# An antibody Fv against an ArnR1-like winged helix domain

The target is an ArnR1-like winged helix-turn-helix domain-containing protein from Adhaeribacter.

Target sequence: MVASKEIIPLDDVKKEMLEFCLEPHNQKTILEHIRVPVSTDNYKRYVAVLLKQRFIKSDQERNRNSIKQQYVITQKGLNYLKSIS

Starting Fv, numbered sequentially along each chain: VH: QVQLQESGPGLVKPSETLSLTCAVSGHSIVSEVLDGWIRQPPGRGLEWIGSISHTGTTYTNPSLKSRATISVDTSKNQFSLKLNSVTAADTAVYYCARAAKLTGAIIYWGQGTLVTVSS VL: DIQLTQSPSFLSASVGDRVTIICRASQGVDDFLAWYQQKPGKAPKLLIYAADILKSGVPSRFSGSGSGTEFTLTISSLQPEDFATYYCQQGLDNTFTFGQGTKVEIK

All structures here are models, and every effect on binding is a prediction drawn from them, not a measurement.

## The surface around target L22 and E19

Step 1 is VH A100G in CDR-H3, where the alanine rests against target L22. The predicted effect is negative. Glycine only grazes L22, and although VH I107 now reaches L22 and VL Y49 reaches target L81, neither appears to make up for the missing methyl group. The starting design remains the baseline.

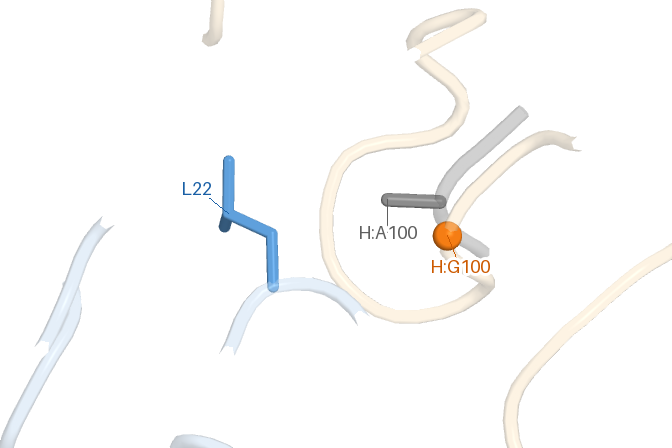
VH A100G beside target L22, with the old side chain in gray, the new one in orange and target residues in blue. In every panel, a dashed line is a polar contact in that particular model; only those that persist from model to model count as bonds in the text.

Step 2, VH A100M, replaces the same small contact with a long, flexible side chain. It is computed to be strongly unfavorable, and the complex can no longer be modeled reliably. Taken with glycine, this suggests a space beside target L22 that fits a methyl group and little more.

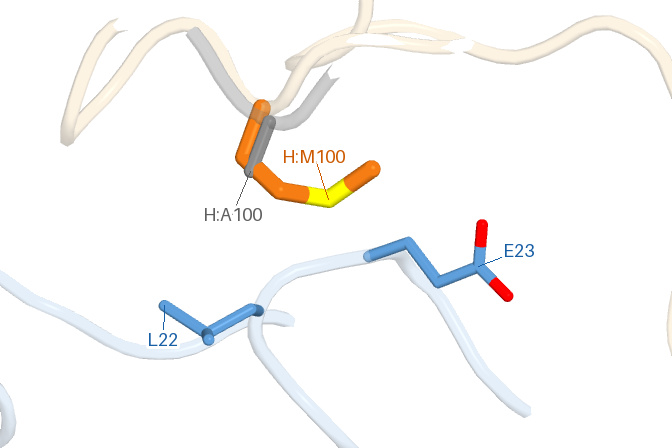
VH A100M with target L22 and E23.

Step 3 is VL S56E in CDR-L2. The serine hydrogen-bonds to target E19 through both its backbone and its side chain. The predicted effect is strongly negative, leaving the binding arrangement uncertain. Placing one carboxylate next to another probably turns an attraction into a repulsion.

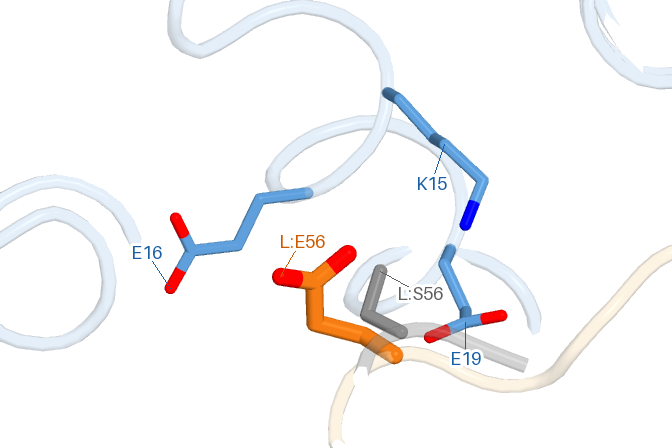
VL S56E with target K15, E16 and E19.

## The target's P24 loop and the VL partners of E19

In CDR-H1, VH V30 lies against target P24, and step 4 changes it by V30W. The substitution is computed to be unfavorable. Tryptophan keeps the P24 contact and extends to target D59, but a large ring may gain little from meeting a carboxylate that prefers water.

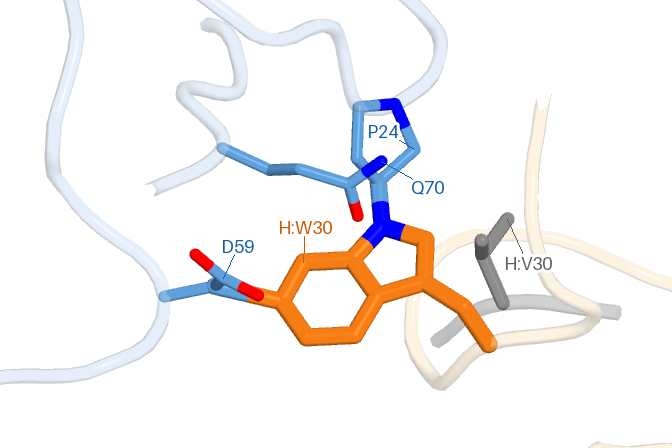
VH V30W with target P24, D59 and Q70.

Step 5, VL K55H, alters a CDR-L2 lysine that forms a salt bridge with target E19. Here the predicted effect is large and negative, and no dependable model of the complex emerges. Histidine is shorter, stiffer and mostly neutral, so either its shape or the loss of charge could be responsible.

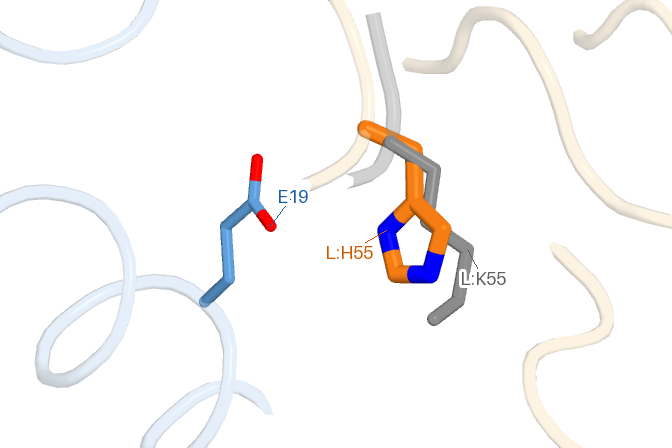
VL K55H with target E19.

Step 6 returns to the valine against target P24 with VH V30Y. This is computed to be unfavorable. Tyrosine touches target P24 and Q70, while VH L102 picks up target Q75. Both aromatic replacements add contacts without benefit, which suggests that a compact side chain suits this spot.

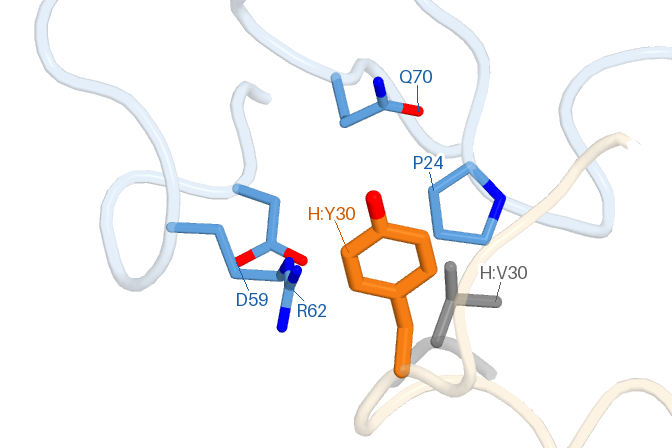
VH V30Y with target P24, D59, R62 and Q70.

Step 7 is VL Y49W. This framework tyrosine hydrogen-bonds to target E19 and lies against both E19 and L22. The predicted effect is sharply negative, and the Fv cannot be placed with confidence. Tryptophan is still aromatic, but it lacks the hydroxyl and is probably too broad for the site.

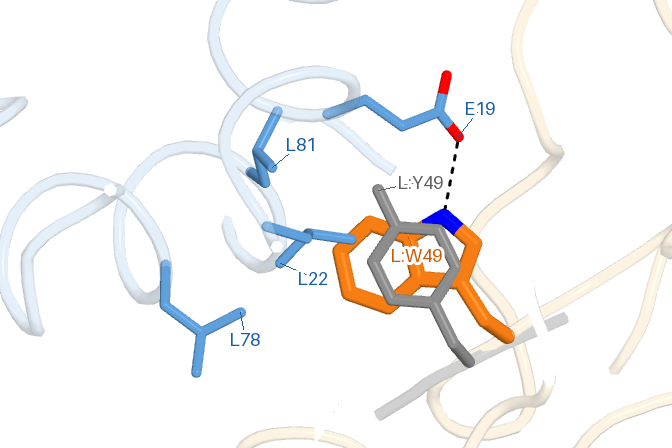
VL Y49W with target E19, L22, L78 and L81.

## The hydrophobic patch at target L22 and L78

Step 8, VH L102I, changes a CDR-H3 leucine that contacts target I73 and L78. It is computed to be strongly favorable and becomes the baseline. Isoleucine retains those contacts and adds target T74, while VL I53 now also meets L78. The two side chains are the same size, so the gain probably comes from shape: branching closer to the backbone may let both antibody chains settle around L78.

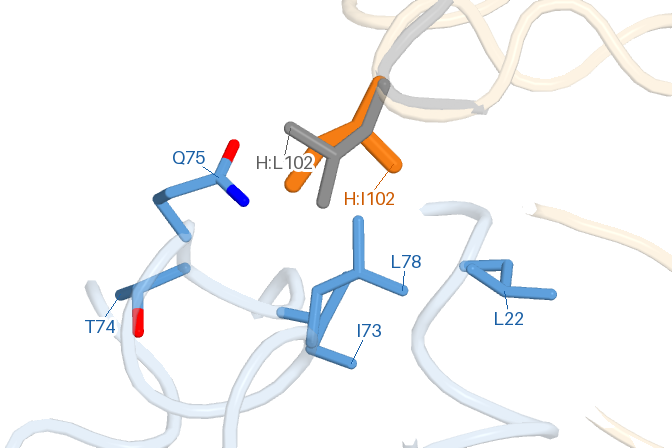
VH L102I with target L22, I73, T74, Q75 and L78.

Step 9 repeats VH A100G on this new baseline, where the alanine still touches target L22. The predicted effect is strongly negative. As before, glycine all but loses L22, VH I107 gains it, and VL Y49 gains target L81. This time VH I102 also loses target L78, so the alanine may help hold CDR-H3 in the shape the isoleucine needs.

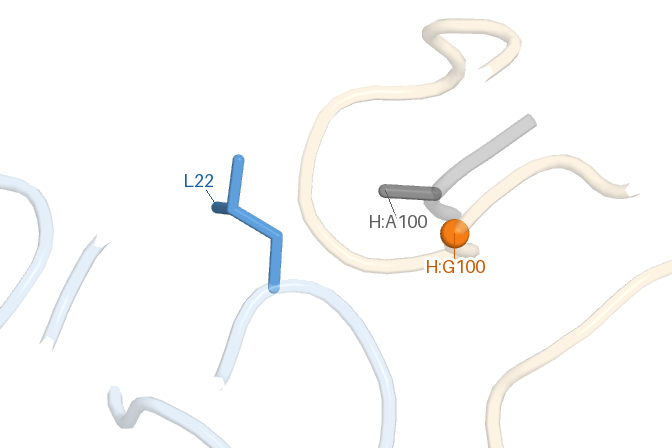
VH A100G with target L22.

Step 10 is VH I107D, at a CDR-H3 position that leans on target E23. The substitution is computed to be highly unfavorable, with no trustworthy bound structure. Aspartate removes a nonpolar surface and would bring a negative charge close to E23, a likely source of repulsion.

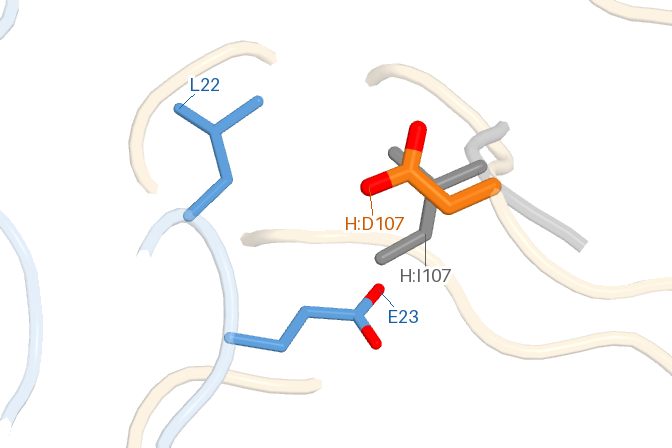
VH I107D with target L22 and E23.

In CDR-L2, VL I53 spans target L78, L81 and K82, and step 11 makes the substitution I53L. Its predicted effect is large and negative. Leucine keeps L81 and K82 but lets go of L78. The VL S56 side chain also loses its hydrogen bond to target E19, although VL K55 gains a packing contact there. As at VH 102, early branching seems to fit this patch better.

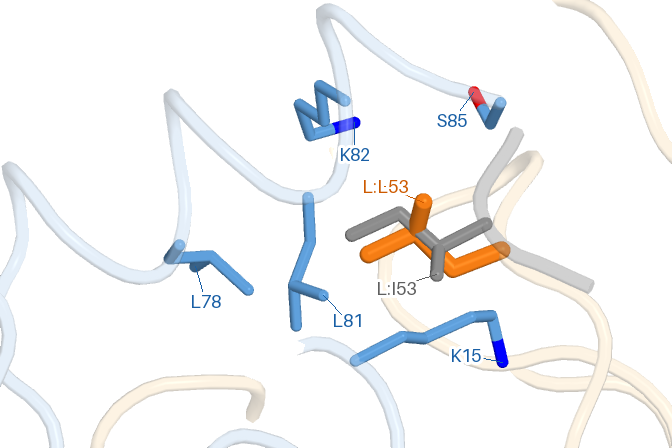
VL I53L with target K15, L78, L81, K82 and S85.

## The charged residues of the target

Step 12, VH S31Y, replaces a CDR-H1 serine that hydrogen-bonds to target D59 in the baseline. It is computed to be unfavorable. Tyrosine lies against D59 without making that bond, and bulk is probably a poor exchange for a well-placed hydroxyl.

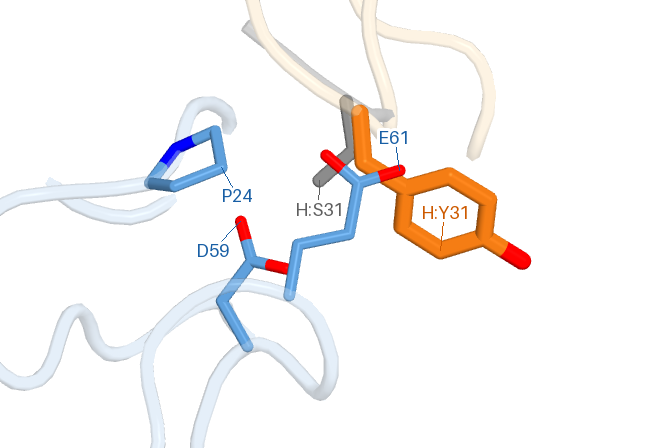
VH S31Y with target P24, D59 and E61.

Step 13 is VL D52S, at a CDR-L2 aspartate that forms a salt bridge with target K82. The predicted effect is positive, and the substitution joins VH L102I in the baseline. Serine only brushes target S85, and both the salt bridge and the backbone hydrogen bond from VL A50 to K82 disappear. The contacts do not explain the gain, though VL D31 also pairs with K82 and may make this aspartate dispensable.

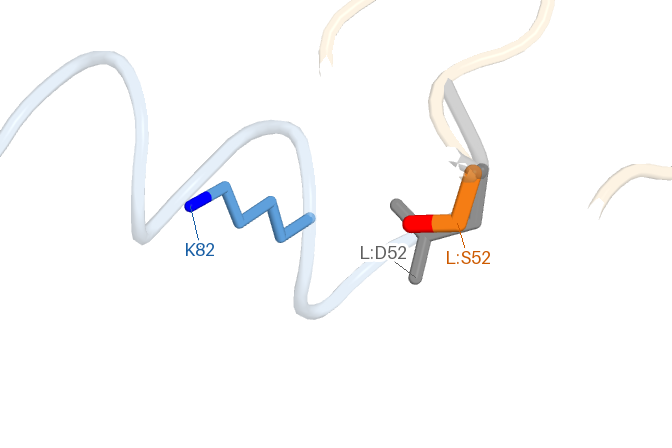
VL D52S with target K82.

Step 14, VH Y108R, changes a CDR-H3 tyrosine that rests on target E23 and hydrogen-bonds to it. This is computed to be favorable and is carried forward. Arginine preserves the packing and forms a salt bridge with E23, joining the one from VH R98. The added charge complementarity probably accounts for the gain, which comes even though VL K55 loses its salt bridge to target E19. That loss suggests the bridge alone does not explain the result of VL K55H.

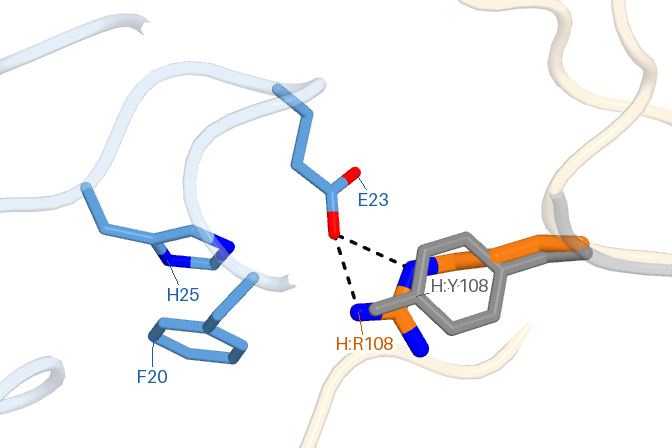
VH Y108R with target F20, E23 and H25.

Step 15 is VL Y49E, at the tyrosine that hydrogen-bonds to target E19 and covers E19 and L22. The predicted effect is strongly negative, and the model gives no reliable placement. Glutamate removes the ring and would set a like charge beside E19. Together with the tryptophan result, this suggests that the site depends on tyrosine's particular combination of size and hydroxyl.

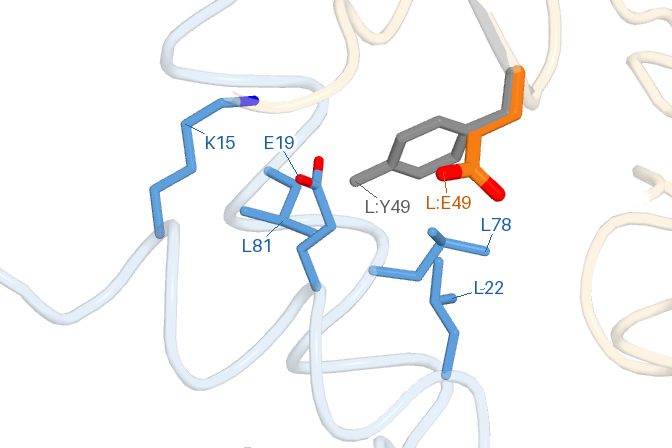
VL Y49E laid onto the earlier design's pose, with target K15, E19, L22, L78 and L81.

## What the target wants from a binder

The best design carries VH L102I + VH Y108R + VL D52S. Its interface is modeled with confidence, and its predicted binding is much better than that of the starting Fv.

Best design: VH: QVQLQESGPGLVKPSETLSLTCAVSGHSIVSEVLDGWIRQPPGRGLEWIGSISHTGTTYTNPSLKSRATISVDTSKNQFSLKLNSVTAADTAVYYCARAAKITGAIIRWGQGTLVTVSS VL: DIQLTQSPSFLSASVGDRVTIICRASQGVDDFLAWYQQKPGKAPKLLIYAASILKSGVPSRFSGSGSGTEFTLTISSLQPEDFATYYCQQGLDNTFTFGQGTKVEIK

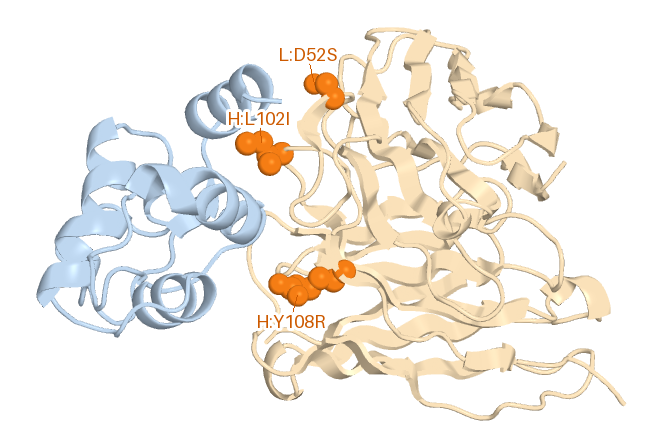
The whole final complex, with the target in pale blue, the Fv in pale orange and side chains that differ from the start as orange spheres.

On the hydrophobic surface formed by target L22, I73, L78 and L81, the predictions favor a close match of shape. They prefer isoleucine to leucine at both VH 102 and VL 53, and alanine to glycine or methionine at VH 100. VH I107 adds nonpolar cover over target L22 and E23, and VL Y49 links L22 to a hydrogen bond with E19.

At the target's acidic residues, the predictions favor positive charges and hydrogen-bond donors: VH R98 and R108 for E23, VL Y49 and S56 for E19, and VH S31 for D59. Lysine is preferred to histidine at VL 55, even though its salt bridge does not persist. Near target K82, VL D31 supplies the opposite charge, and serine does better than aspartate at VL 52.

The predictions argue against acidic side chains facing target E19 or E23, at VL 49, VL 56 and VH 107. They also disfavor aromatic bulk at VH 30 and 31, beside target P24 and D59, and a larger ring at VL 49. In these models, how well a side chain fits matters more than how much of the target it reaches.